Editing an antibody Fv against a cyclic nucleotide-binding domain protein

The surface this antibody covers is a patch of strands and adjoining loops on a cyclic nucleotide-binding domain-containing protein from Alphaproteobacteria. A strand near the N terminus runs through it, presenting phenylalanines among charged side chains, with further acidic and polar residues nearby.

The target sequence is: MADKETESWLKFDFFPAGTELIVQGRQAGGSFMVLKEGEVEVLRDGKFVSTIKQPGAIFGEMSVLLERPHSATVRAVTDVQLYVINDALAVLEAHPSWLLQIARLLAQRVNTTTAQLVALKSREAEEDDVLVLPTNVFSSWADPQI

The starting Fv is: VH: QVQLQESGPGLVKPSETLSLTCTVSGFSDDLQNYHWVRQAPGKGLEWLGVIYNTGTTVYNTPFTSRLTISVDTSKNQFSLKLSSVTAADTAVYYCARFDVGALAHWGQGTLVTVSS VL: EIVLTQSPDFQSVTPKEKVTITCRASQSVKDYLHWYQQKPDQSPKLLIKHASELVSGIPSRFSGSGSGTDFTLTINSLEAEDAATYYCQQMKSAPLTFGQGTKLEIK

Numbering is sequential along each chain and follows no antibody scheme. Binder residues are marked VH or VL, and all others belong to the target. Each candidate is made from the best design so far, called the template, and compared with it. Every structure and outcome here is computed, and none comes from an assay.

The first candidate carries VL Y32L. In CDR-L1, VL Tyr32 rests against Phe12, Glu37 and Gln81 and hydrogen bonds to Lys36 and Glu37. The edit is predicted to destabilize the complex severely, and the template stays. No reliable pose emerges, so the new contacts are unknown. Leucine has neither the broad ring nor the hydroxyl, and this partly aromatic, partly charged site probably uses both.

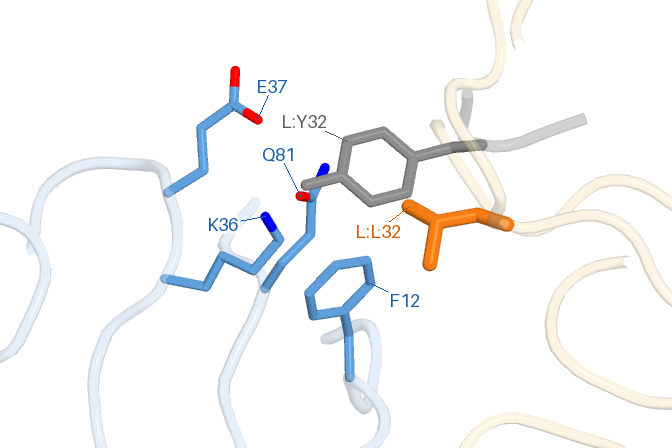
VL Y32L is shown with the old side chain in gray, the new one in orange, and target Phe12, Lys36, Glu37 and Gln81 in blue. Here and below, any dashes link polar atoms that lie close in one sampled model; the text counts only contacts that most of the models share.

Next comes VL A94T in CDR-L3, where the backbone of VL Ala94 hydrogen bonds to Asp79. This candidate underperforms by a wide margin in silico and is dropped. It cannot be placed on the target with confidence. Threonine branches right beside the backbone and may crowd a loop that has to approach Asp79 closely.

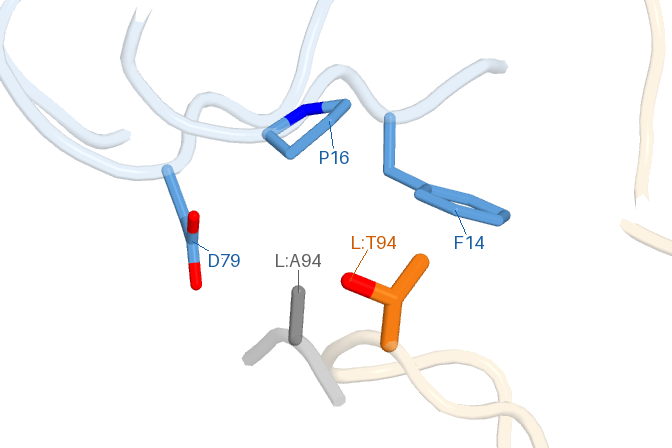
VL A94T is shown with target Phe14, Pro16 and Asp79.

VL A94V replaces the same alanine, with its bond to Asp79, by a nonpolar residue shaped like threonine. A large destabilization is predicted, and alanine remains. The pose is again uncertain. Since polar and nonpolar versions fare alike, size or branching is the likelier problem.

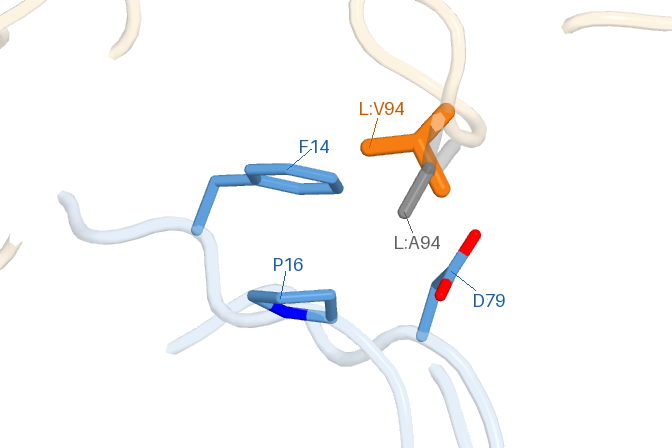
VL A94V appears beside target Phe14, Pro16 and Asp79.

In CDR-H3, VH G101I adds a side chain where VH Gly101 makes a backbone-to-backbone hydrogen bond with Phe12. The candidate falls far below the template in silico and is set aside. There is no dependable structure to inspect, but pairing two backbones requires a close approach, which glycine permits and isoleucine may obstruct.

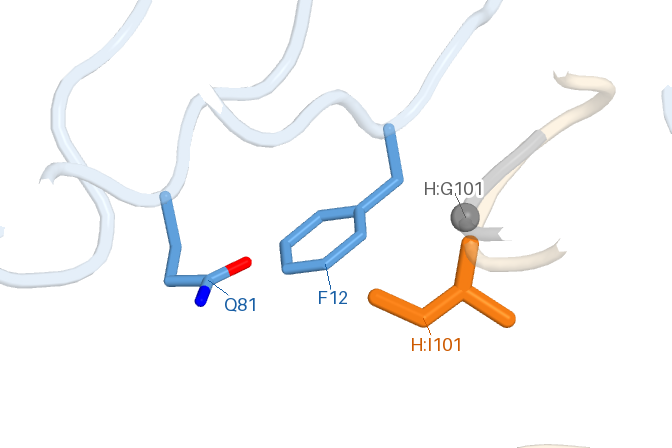
VH G101I is shown with target Phe12 and Gln81.

One position earlier, VH V100D replaces a valine that lies against Lys11. The edit is predicted to stabilize the complex, and this candidate becomes the template. VH Asp100 keeps the Lys11 contact and adds a hydrogen bond to the Phe12 backbone, while neighboring VH Asp99 gains a salt bridge with Lys11. A short carboxylate plausibly suits a lysine and an accessible stretch of backbone better than a hydrocarbon does.

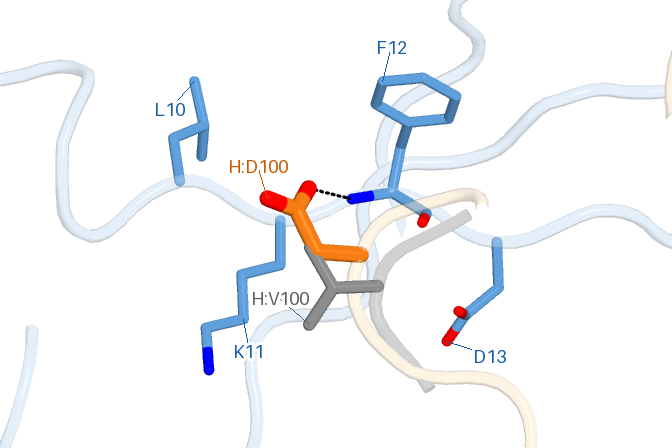
VH V100D is shown alongside target Leu10, Lys11, Phe12 and Asp13.

The next candidate combines VH D99S with VH D100E, changing both the aspartate that pairs with Lys11 and the one that touches Lys11 and bonds to the Phe12 backbone. It underperforms in silico, so both aspartates stay. VH Ser99 finds no lasting contact, and VH Glu100 touches Lys11 without the hydrogen bond. VH Gly101 also loses its bond to Phe12, and VH Leu31 its contact with Leu21. The longer glutamate may push the loop out of register, although this pair alone cannot separate the edits.

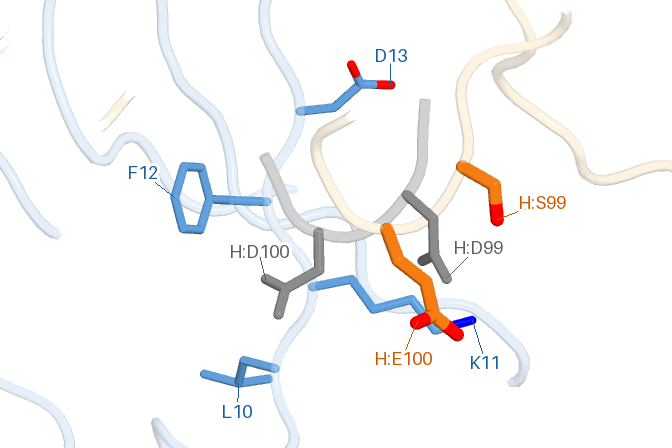
VH D99S and VH D100E appear with target Leu10 through Asp13.

VH F98S and VL M91I are made together. VH Phe98, in CDR-H3, lies against Asp13 and Phe14, and the backbone of VL Met91, in CDR-L3, bonds to Gln81. Predicted stability is about the same, and the template is retained. VH Ser98 and VH Asn33 now hydrogen bond to Asp13, while VL Ile91 keeps the Gln81 bond and touches Phe14. These gains may roughly offset the loss of the ring.

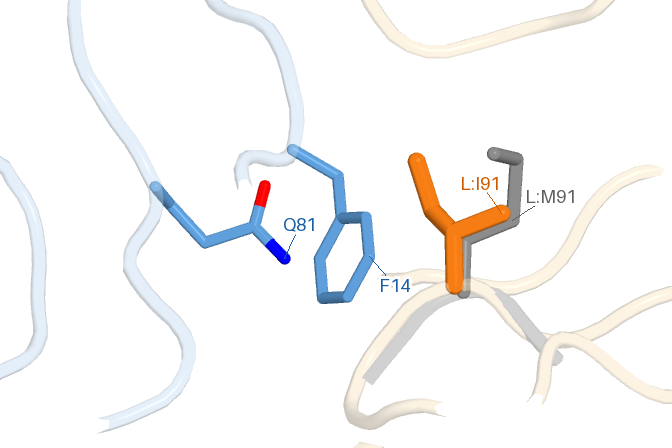
VL M91I is shown with target Phe14 and Gln81.

VH F98H changes only the phenylalanine that covers Asp13 and Phe14. This candidate outperforms the template in silico and takes its place. VH His98 still rests on Asp13 and now hydrogen bonds to it and to the Phe14 backbone. Elsewhere, VH Thr54 and VH Thr56 gain bonds to the Glu20 backbone and VL Met91 meets Phe14, though VH Leu31 leaves Met33. A polar ring is probably a better neighbor for an aspartate than a phenyl ring is.

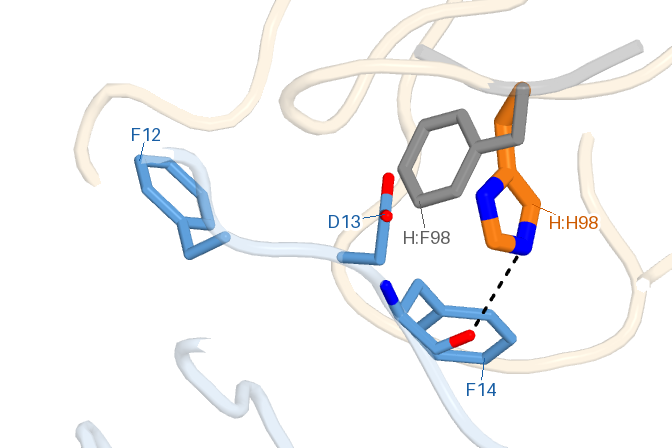
VH F98H appears beside target Phe12, Asp13 and Phe14.

Another pair follows, VH H98M with VL K92H. VH His98 bonds to Asp13 and Phe14, whereas VL Lys92 in CDR-L3 only grazes Phe14, Glu37, Asp79 and Gln81. Together the edits are predicted to stabilize the complex, and both are carried forward. VH Met98 nestles against Asp13 and Phe14 without hydrogen bonds, and VL His92 remains peripheral. The VH Asn53 backbone gains a bond to Arg26 and VL Ala94 meets Phe14 and Pro16, while VL Ser93 loses its bond to Asp79. A flexible methionine may let the loops settle more closely, but this comparison cannot credit either edit alone.

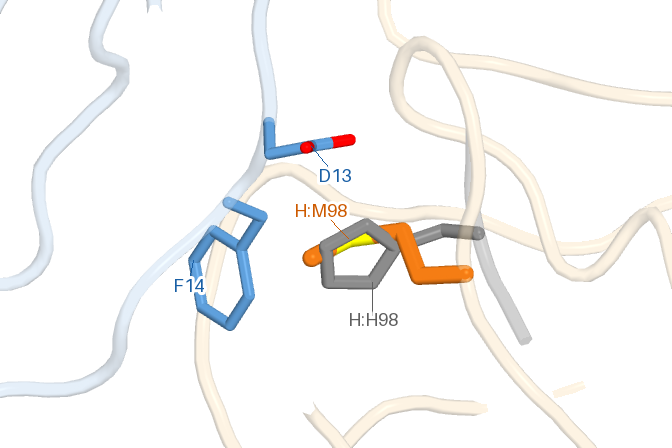
VH H98M is shown with target Asp13 and Phe14.

VH M98G removes the side chain that now sits on Asp13 and Phe14. The modelled complex is less stable, so methionine stays. VH Gly98 scarcely reaches Asp13, although VH Asn33 gains a bond to that aspartate. In CDR-H1, VH Asp30 shifts its packing from Gly29 and Ser31 to Asn86, which VH Asp29 no longer lies against. Glycine likely leaves a gap that the new bond does not make up for.

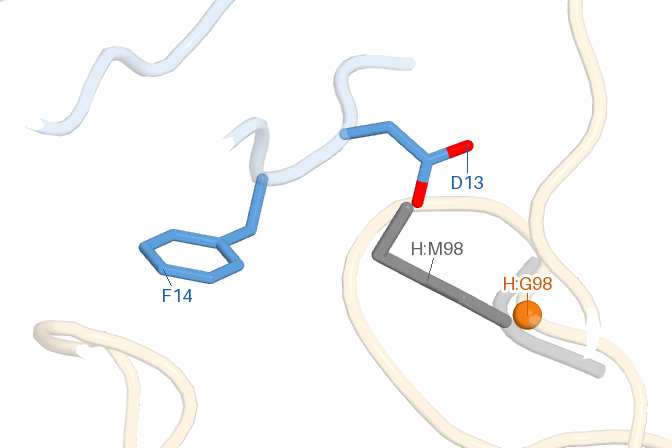
VH M98G appears with target Asp13 and Phe14.

VH D30R reverses a charge in CDR-H1. VH Asp30 touches Gly29 and Ser31, hydrogen bonds to Ser31, and bonds through its backbone to Asn86. The candidate underperforms in silico and is not kept. VH Arg30 touches Gly29 and bonds to its backbone but gives up Ser31 and Asn86. Packing is also lost between VH Asp29 and Asn86 and between VL Ala94 and Pro16. Arginine seems too long for this compact polar network.

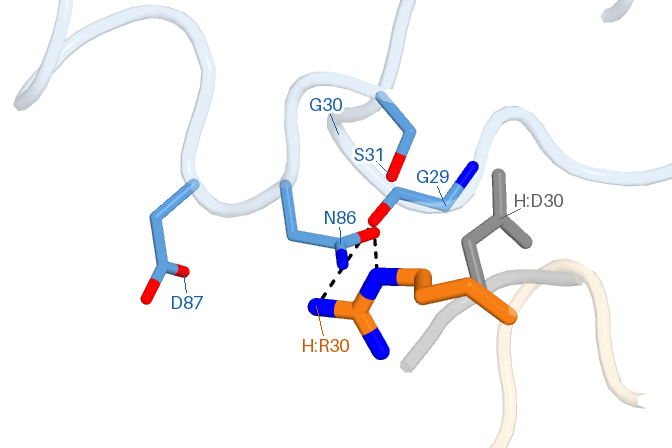
VH D30R is shown with target Gly29, Gly30, Ser31, Asn86 and Asp87.

VL H92K puts lysine back where VL His92 brushes Phe14, Asp79 and Gln81. The result is neutral in silico, and the template keeps histidine. The lysine makes only glancing contacts, VL Ser93 regains its bond to Asp79, and VL Ala94 leaves Pro16. Because undoing this half of the earlier pair changes so little, VH Met98 probably accounts for that pair's gain.

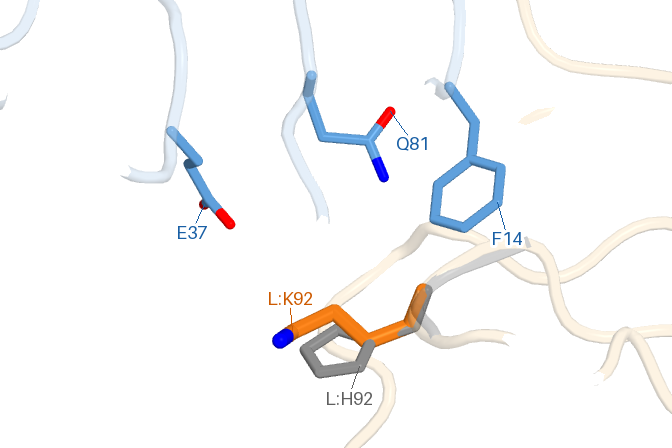
VL H92K appears beside target Phe14, Glu37 and Gln81.

VH D29Y and VL H92F introduce two aromatic rings. VH Asp29 touches and hydrogen bonds to Asn86, while VL His92 only skims the target. The pair is predicted to destabilize the complex and is discarded. VH Tyr29 touches Asn86 without bonding to it, and the VH Asp30 backbone loses its own bond there. VL Phe92 stays marginal, and VL Ser93 regains Asp79. The lost Asn86 bonds are a plausible cause, though neither edit is tested alone.

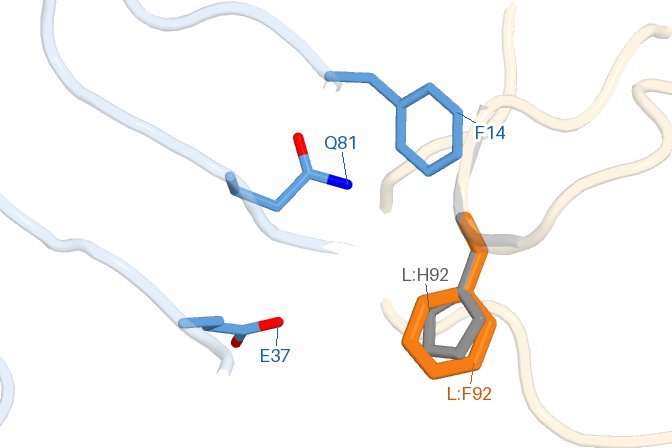
VL H92F is shown with target Phe14, Glu37 and Gln81.

In CDR-H2, VH T56H replaces a threonine that rests on Thr19 and bonds to the Glu20 backbone. In silico the candidate underperforms, leaving the template unchanged. VH His56 touches Gly18 and Thr19 and bonds to the Gly18 backbone instead. Bonds from VH Thr54 to Glu20, VH Asn53 to Arg26 and VH Asp30 to Asn86 disappear, which suggests that the larger ring displaces its own loop and disturbs CDR-H1.

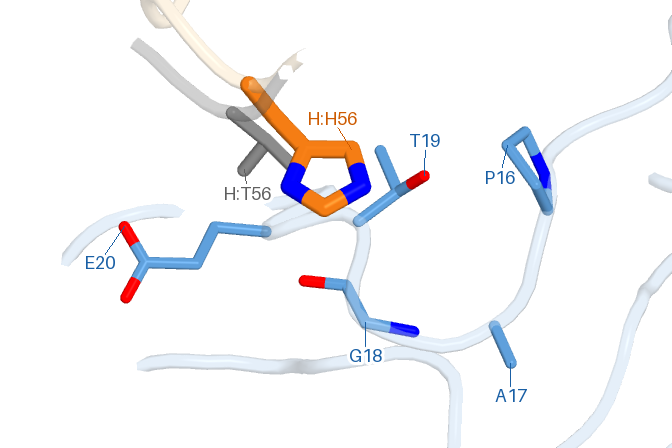
VH T56H appears alongside target Pro16 through Glu20.

VH D99S, now on its own, replaces the aspartate that forms a salt bridge with Lys11. Predicted stability hardly moves, and the template stays. VH Ser99 makes only faint contact with Lys11 and Asp13, so the bridge appears dispensable, as can happen when water competes for the charges. This points to VH D100E as the costly half of the earlier pair, although the template has changed since.

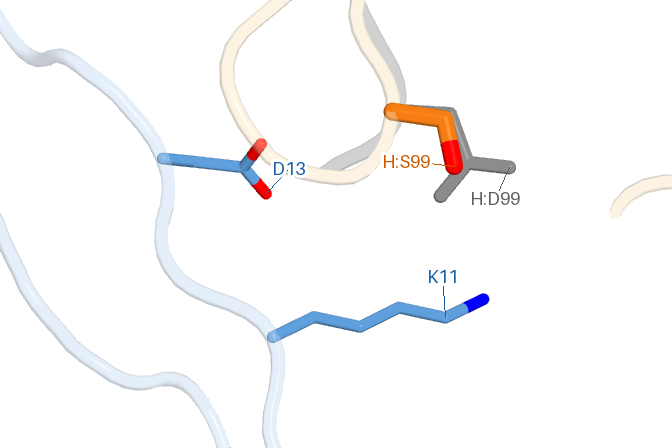
VH D99S is shown with target Lys11 and Asp13.

VH D100P changes the aspartate that lies on Lys11, bonds to the Phe12 backbone and, in this template, bonds through its own backbone to Asp13. The edit is predicted to destabilize the complex greatly and is rejected. VH Pro100 keeps only the Lys11 contact. Farther off, VH Asp29 and VH Asp30 lose contacts with Asn86, as VL Ala94 does with Pro16. Proline lacks both a carboxylate and a backbone NH, and its rigid ring probably bends the loop away from the strand.

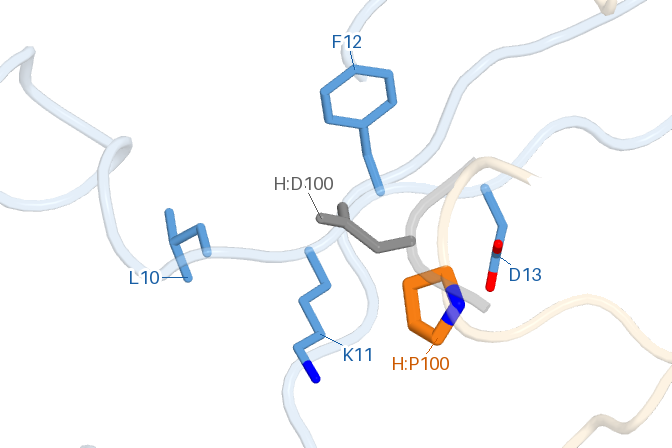
VH D100P appears with target Leu10, Lys11, Phe12 and Asp13.

The best design overall carries VH F98M, VH V100D and VL K92H. It far outperforms the starting Fv in silico, and its interface is predicted with confidence.

Its sequence is: VH: QVQLQESGPGLVKPSETLSLTCTVSGFSDDLQNYHWVRQAPGKGLEWLGVIYNTGTTVYNTPFTSRLTISVDTSKNQFSLKLSSVTAADTAVYYCARMDDGALAHWGQGTLVTVSS VL: EIVLTQSPDFQSVTPKEKVTITCRASQSVKDYLHWYQQKPDQSPKLLIKHASELVSGIPSRFSGSGSGTDFTLTINSLEAEDAATYYCQQMHSAPLTFGQGTKLEIK

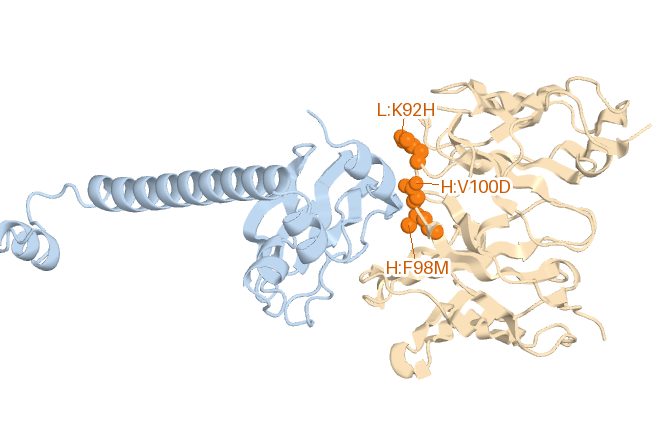
The whole final complex shows the target in pale blue and the binder in pale orange, with side chains that differ from the start as orange spheres.

The predictions favor a binder whose CDR-H3 lies closely along the target strand from Lys11 to Phe14. That means aspartate at VH 100 to bond to the backbone, glycine at VH 101, and a side chain at VH 98 that fits against Asp13 and Phe14, with methionine apparently best and histidine also ahead of phenylalanine. Around this core, they favor tyrosine at VL 32, a small alanine at VL 94, and short polar residues facing the target's loops: aspartate at VH 30, probably also at VH 29, and threonine at VH 56.

VH 99 tolerates serine, and VL 92 accepts lysine or histidine about equally. The changes to avoid, by these predictions, are branched side chains at VL 94 or VH 101, leucine in place of VL Tyr32, proline and probably glutamate at VH 100, glycine at VH 98, and bulky replacements for the short hydrogen-bonding residues of CDR-H1 and CDR-H2.